Researcher: The target is an NYN domain-containing protein from Tumebacillus: MPRRVIHFQKGRSHEELWNALRDQFQQEYRLVSIDRKGIDSKPQEDAETVVHILEELQWPDAVLIAHGEDCRFARDLAMLAPQRVSALFLVDAPDDVTVQSTRHPFLHVTTADSGRQDPFVLENSALLPEVFHAFCTLRLRG

The starting nanobody, numbered sequentially, is: DVQLQASGGGSVQAGGSLRLSCVASQNVSDFDAVGWYRQVPGSQRERVALILFTVPDYAGSVEGRFTISRDNAKNSIYLQMNNLKPEDSAVYYCRANRYGSYWGQGTQVTVSS

This is the structural model for those sequences.
């Protein structure tokens, strides 16, 4: 069964990057991108909206991918609807976005485009789909 | 507590090669990321190379000349440095990350003209 993945985006940022996940790892993932522009409400209402989307897809849960400020949205969803989140893959998250208390498997990736030095910096952000695949393979239950 | 021990530095003429080693006190496959950094006195540490899970990534200044690798059986991380240049002279540090960041003690690399 393909691994269920939700990518949160604002507009179409990073859409082409994550669509490459399908090209590189065909049939291993079902990826749905959710445009956060239409879900900029209170965190509880935003979580209910995503849960409804999961129900329409008939998905019990998903791995979450988010960039930048959208990482806060992913963390809030993991806190408010923990049974719907199987893991978090967070790119260039703000320093105050922490997810250890959610007890989900997670990875924080910092890219060179962020200008930050910590954690490990990924110089070539085009490698993100390969890193995501490695994370899922090596850290998540299969 | 994770301990990292870096070694393999030395003096070499430009165009030469060195191989740095970093031995970890636990299984290196348990880390999310491992890497090498370098520092010249008076400057910030700069990233040289890393492996994020199985994916290697390099600073532009060393790409094509340096190779990072991992040997899980020996709990070791390596940096093969070829075609060395005087600007590669620095103290090299290994680093590993999972639930926190761990640093090795440095090993000096000196490249003469």
């Amino acid at each position: 069964m393909p691994r269920r993945v939700i990518h949160f985006q604002k507009g179409r940022s990073h859409e082409e990057l994550w669509n490459a996940l399908r090209d590189q790892f065909q049939q291993e993932y079902r990826l749905v991108s959710i445009d956060r522009k239409g879900i900029d409400s209170k965190p509880q209402e935003d979580a209910e909206t995503v849960v409804h989307i999961l129900e329409e897809l008939q998905w019990p849960d998903a791995v979450l991918i988010a960039h930048g400020e959208d990482c806060r949205f992913a963390r809030d969803l993991a806190m408010l609807a923990p049974q719907r989140v199987s893991a978090l893959f967070l790119v260039d998250a703000p320093d105050d976005v922490t997810v250890q208390s959610t007890r989900h498997p997670f990875l924080h990736v910092t890219t060179a485009d962020s200008g930050r030095q910590d954690p490990f910096v990924l110089e070539n952000s085009a490698l993100l789909p390969e890193v995501f695949h490695a994370f899922c393979t090596l850290r998540l239950r299969g | 507590d994770v301990q990292l021990q870096a070694s393999g530095g030395g003096s070499v003429q430009a165009g030469g090669s060195l191989r740095l080693s970093c031995v970890a006190s636990q299984n290196v496959s348990d880390f999310d990321a491992v890497g090498w950094y370098r520092q010249v006195p008076g400057s910030q540490r700069e990233r040289v190379a890393l492996i994020l899970f199985t994916v290697p990534d390099y600073a532009g200044s060393v790409e094509g000349r340096f190779t990072i690798s991992r040997d899980n059986a020996k709990n070791s991380i390596y940096l093969q440095m070829n075609n060395l240049k005087p600007e590669d002279s620095a103290v090299y540090y290994c680093r590993a990350n999972r639930y926190g960041s761990y640093w090795g003690q440095g090993t000096q690399v000196t490249v003469s003209s």

Modeller: All structures and binding effects here are predictions, not measurements, and may be mistaken.

Researcher: The first design has Asp57Glu and Asn97Asp. In CDR2, Asp57 touches target Leu122, Glu123 and Leu127 and hydrogen-bonds to the backbone of Glu123 and Asn124. In CDR3, Asn97 rests on target Phe120. What happens?

Modeller: Predicted binding hardly changes, so the starting design stays. Both new residues keep those contacts, probably because they resemble the old ones, though some packing elsewhere is lost.

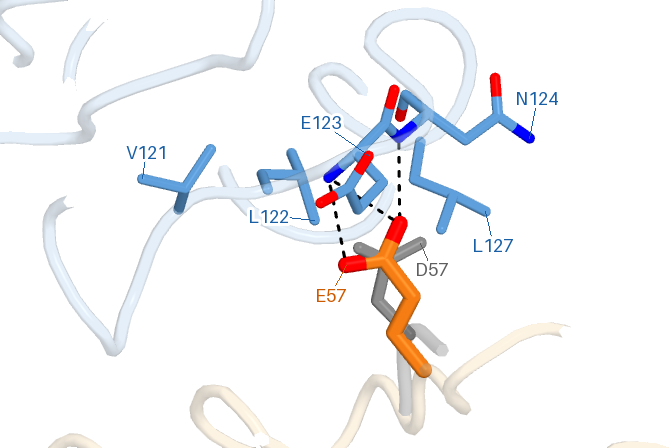
Asp57Glu, old side chain gray and new orange, beside target Val121, Leu122, Glu123, Asn124 and Leu127 in blue. Throughout, dashed lines are the polar contacts of just the one model drawn; a bond that most other predictions lack is treated as absent in the text.

Researcher: And Asp57Glu with Tyr99His? Tyr99, in CDR3, lies against target Phe106.

Modeller: It is about level with the starting design by the score. Glu57 again holds the backbone hydrogen bonds, and His99 still meets target Phe106, suggesting either ring can serve.

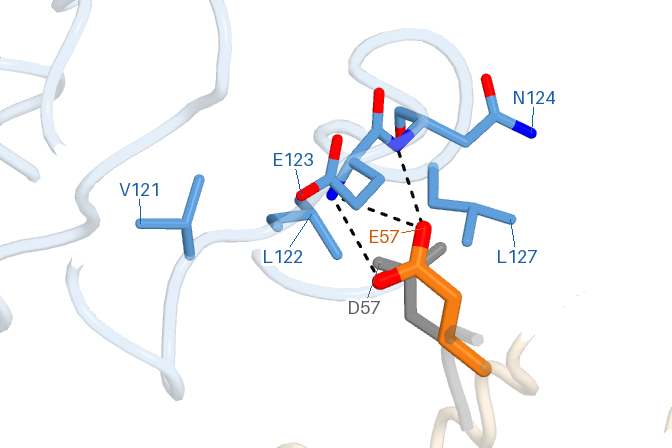
Asp57Glu near target Leu122, Glu123, Asn124 and Leu127.

Researcher: What about Val55Pro with Ala96Leu? Val55 in CDR2 sits against target helix residues Leu127, Glu130 and Val131, while Ala96 in CDR3 grazes target Phe120.

Modeller: This design is predicted to bind much more weakly, with no reliable placement on the target. Proline restricts the backbone and may distort CDR2, but either substitution could be responsible.

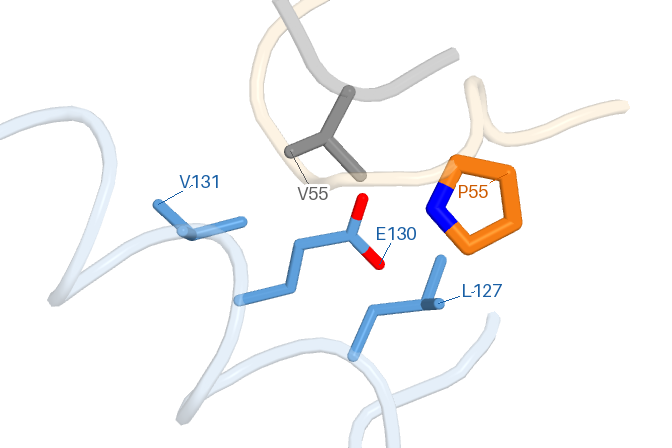
Val55Pro, overlaid on the earlier pose, with target Leu127, Glu130 and Val131.

Researcher: Leu50Phe and Phe53Arg both alter CDR2. Leu50 contacts target Phe120, and Phe53 nestles among target Leu107, Ala134, Phe135, Leu138 and Arg139. How do they fare?

Modeller: By the score, the pair is far inferior, and its position is uncertain. Arginine would bring positive charge into a mostly hydrophobic patch beside target Arg139, a likely penalty, though the bulkier Phe50 may contribute.

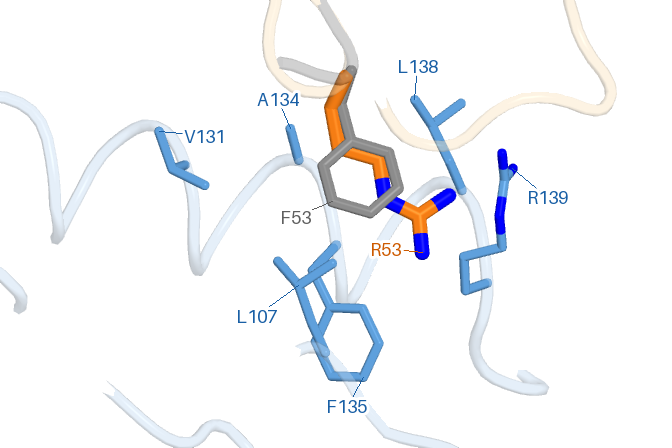
Phe53Arg, overlaid on the earlier pose, with target Leu107, Phe135, Leu138 and Arg139.

Researcher: Next come Asp32Ser and Leu52Val. Asp32 in CDR1 touches target Leu107 and forms a salt bridge with target Arg139. Leu52 in CDR2 meets target Val109 and Val131.

Modeller: The nanobody is predicted to bind more weakly, and no dependable complex emerges. Serine gives up the charge, and both side chains get shorter, so they may no longer reach their partners.

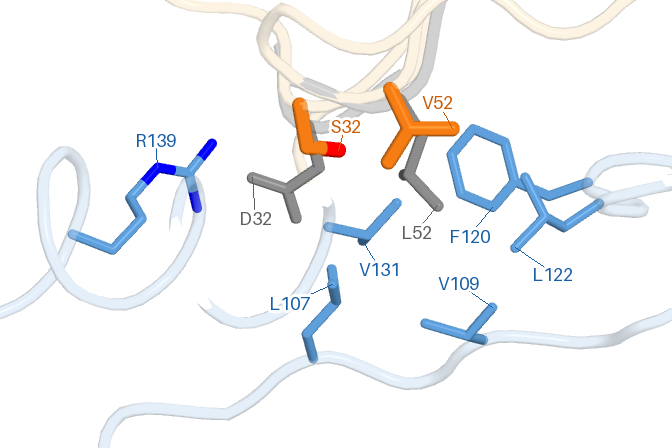
Leu52Val and Asp32Ser with target Leu107, Val109, Val131 and Arg139.

Researcher: What if Leu52Ile accompanies Thr54Asp? Thr54, also in CDR2, only brushes target Ala134 and Leu138.

Modeller: There is no appreciable change by the score, and neither is kept. Ile52 only skims target Leu122 and Val131, and Asp54 skims target Ala134. The contacts don't explain why looser packing costs so little.

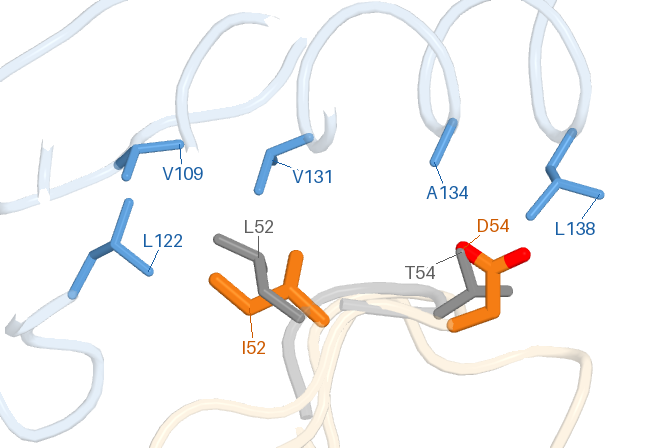
Leu52Ile and Thr54Asp with target Val109, Leu122, Val131, Ala134 and Leu138.

Researcher: How about Phe53Asp, in the hydrophobic patch, with Arg95Lys? Arg95 in CDR3 leans on target Phe120.

Modeller: Much weaker binding is predicted, without a trustworthy pose. Lysine preserves the charge, so losing the ring of Phe53 is the likelier cause. Neither charge seems to suit that patch, although neither appears as a lone substitution.

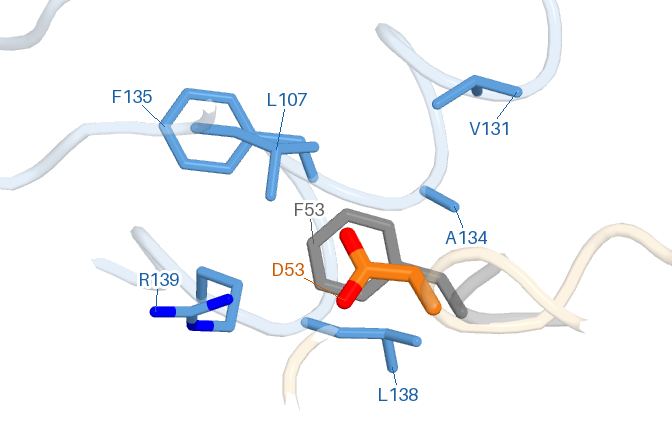
Phe53Asp among target Leu107, Ala134, Phe135, Leu138 and Arg139.

Researcher: And Pro56Asp with Ala96Phe? Pro56 in CDR2 just reaches target Leu127, much as Ala96 just reaches target Phe120.

Modeller: This roughly ties with the starting design, which remains the best design so far. Asp56 still grazes target Leu127, and Phe96 has no lasting target contact, so both positions seem peripheral.

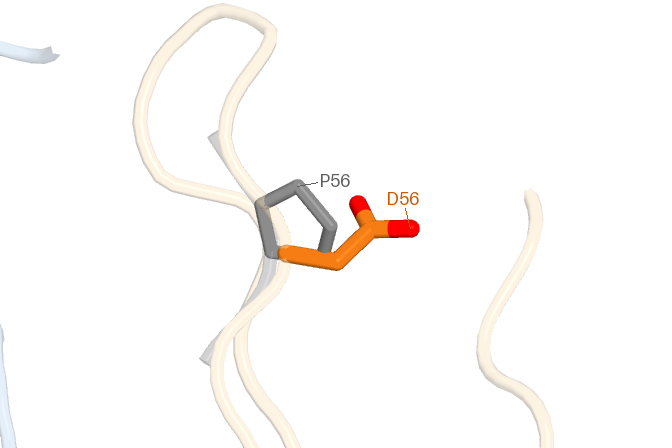
Pro56Asp, with no target residue near enough to draw.

Researcher: What do Asp32Leu and Ala96Val do? They replace the salt-bridge partner of target Arg139 and the alanine near target Phe120.

Modeller: They make the design far inferior by the score, with no clear binding mode. Leucine cannot form the salt bridge and may offer nothing in return. Phenylalanine seems tolerated at binder position 96, but that doesn't clear valine.

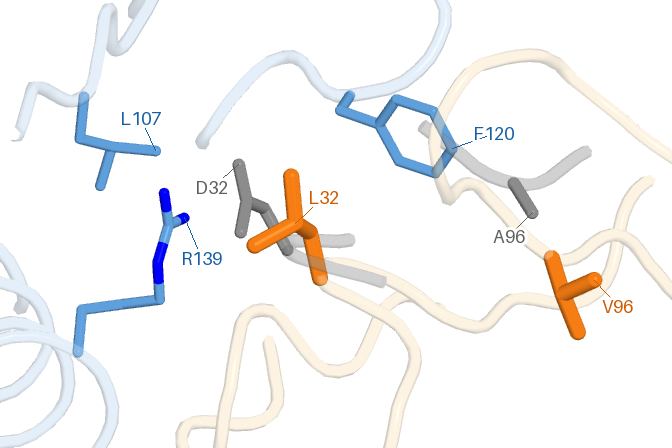
Asp32Leu and Ala96Val with target Leu107, Phe120 and Arg139.

Researcher: Consider Thr54Ala with Arg98Asn. Thr54 lightly touches the target helix, and Arg98 in CDR3 sits near the like-charged target Arg139.

Modeller: The pair is predicted to bind more weakly, and its placement is unresolved. The contacts offer no explanation, since threonine touches little and removing a repulsion would ordinarily help.

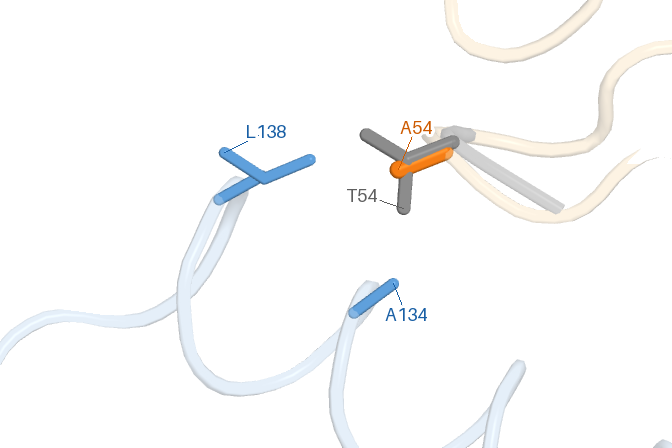
Thr54Ala beside target Ala134 and Leu138.

Researcher: What about Asn97Lys and Tyr99Asp, where the old residues rest on target Phe120 and Phe106, respectively?

Modeller: Predicted binding is about the same, so neither carries forward. Lys97 keeps its partner, while Asp99 makes no stable contact, suggesting the contact with target Phe106 is dispensable.

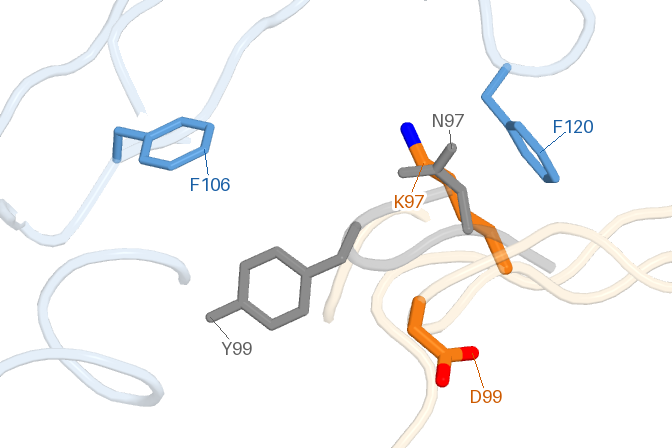
Asn97Lys and Tyr99Asp with target Phe106 and Phe120.

Researcher: And Gly35Arg with Tyr58Glu? Gly35 in CDR1 has no consistent target contact, and Tyr58 in CDR2 brushes target Glu123.

Modeller: The result is far inferior by the score and cannot be placed reliably. Arginine may not fit where glycine sits, and glutamate may repel target Glu123.

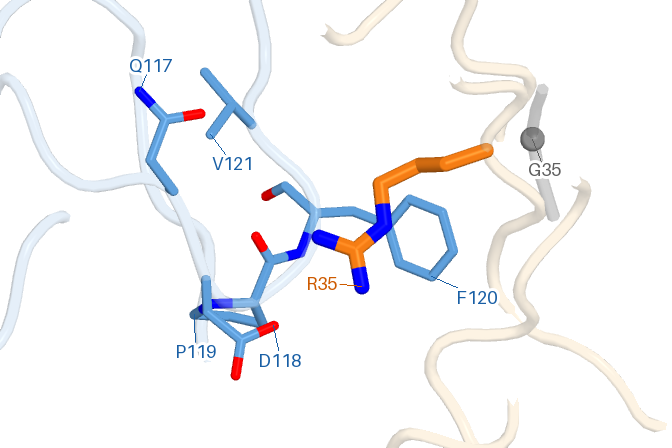
Gly35Arg, overlaid on the earlier pose, with target Gln117 through Val121.

Researcher: Now Asp32Tyr joins Tyr99Asp. The old residues contact target Leu107 and Arg139, and target Phe106, respectively.

Modeller: This is predicted to bind more tightly and becomes the best design so far. Tyr32 lies against target Leu107 and hydrogen-bonds to the backbone of His108 in the same strand, while Asp99 stays disengaged. Tyrosine plausibly repays the lost salt bridge by combining bulk with hydrogen bonding, as neither serine nor leucine can, though its effect isn't isolated.

Other contacts shift too. Binder Tyr37 gains a hydrogen bond to the target Phe120 backbone, while binder Phe31 and Arg47 lose theirs to target Arg139 and Val121.

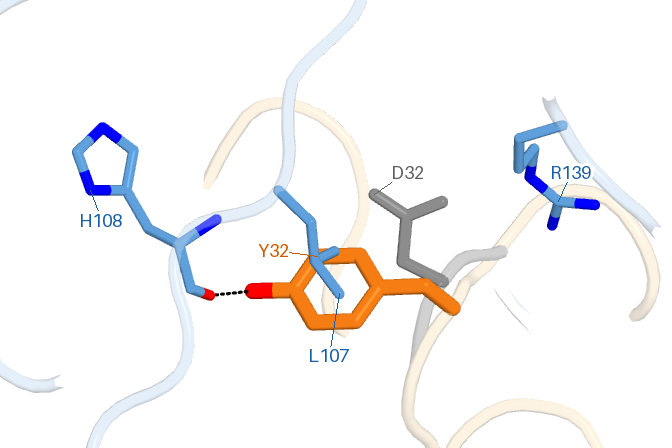
Asp32Tyr with target Leu107, His108 and Arg139.

Researcher: On that design, what do Ala59Lys and Arg95Tyr do? Ala59 in CDR2 grazes target Glu123. Arg95 now touches target Pro119 and hydrogen-bonds to its backbone.

Modeller: The design is far superior by the score, and both substitutions carry forward. Tyr95 presses against target Pro119 and Val121, while Lys59 only grazes target Glu123. Binder Arg47 regains its hydrogen bond to target Val121 and adds contact with target Leu122. An aromatic ring probably suits this nonpolar loop surface, though lysine's attraction to the glutamate could also help.

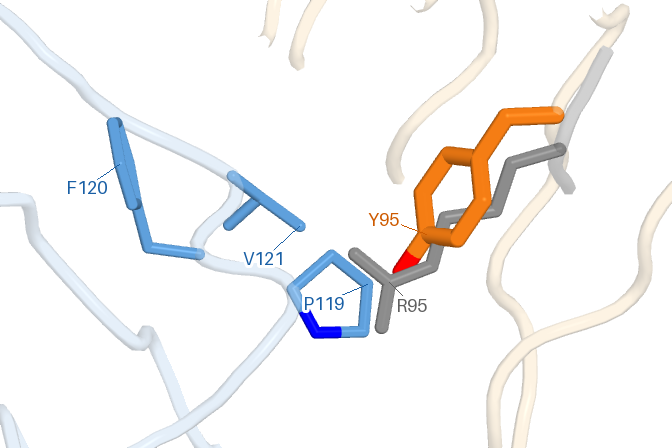
Arg95Tyr with target Pro119, Phe120 and Val121.

Researcher: From there, what about Asp57Glu with Tyr95Arg? Asp57 still holds the target backbone at Glu123 and Asn124, and Tyr95 covers target Pro119 and Val121.

Modeller: Compared with the best design so far, it is predicted to bind much more weakly, with no convincing pose. Since Glu57 seems tolerated in earlier designs, losing Tyr95 is the likelier cause, and retaining Lys59 doesn't prevent the drop.

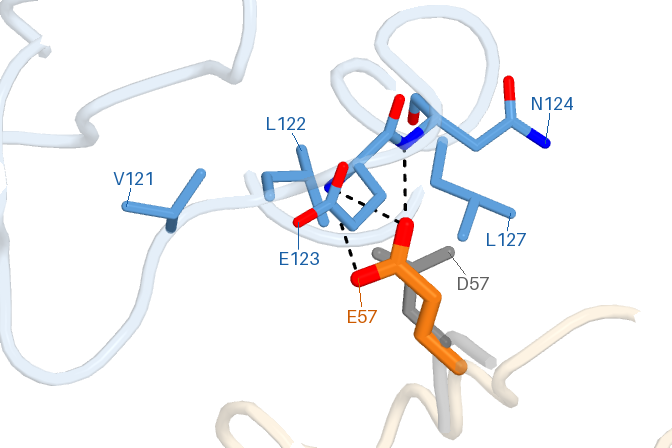
Asp57Glu beside target Val121 through Asn124 and Leu127.

Researcher: Which design is best overall?

Modeller: The one carrying Asp32Tyr, Ala59Lys, Arg95Tyr and Tyr99Asp. It is far superior to the start by the score, with a confidently predicted interface: DVQLQASGGGSVQAGGSLRLSCVASQNVSDFYAVGWYRQVPGSQRERVALILFTVPDYKGSVEGRFTISRDNAKNSIYLQMNNLKPEDSAVYYCYANRDGSYWGQGTQVTVSS

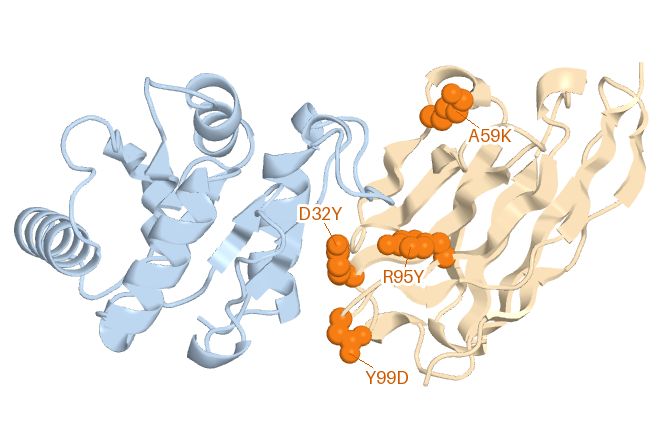
The final complex, target pale blue and binder pale orange, with side chains that differ from the start as orange spheres.

Researcher: What does this target want from a binder?

Modeller: The predictions favor hydrophobic packing supported by hydrogen bonds to the target backbone. Against the target helix, they favor the binder's aromatic Phe53 and aliphatic Leu52 and Val55. At target strand residues Leu107 and His108, they favor a hydrogen-bonding ring, Tyr32.

Along the target loop from Pro119 to Asn124, binder Tyr95, Leu50 and Trp103 supply nonpolar surface, while framework Tyr37 and Arg47 and an acidic side chain at position 57 hydrogen-bond to the backbone. Binder positions 56, 97 and 99 appear more permissive.

Because substitutions come in pairs, individual blame is tentative. Still, the predictions argue against a charge at binder position 53, proline at 55, serine or leucine at 32, a return to arginine at 95, and the pairs Gly35Arg with Tyr58Glu and Thr54Ala with Arg98Asn.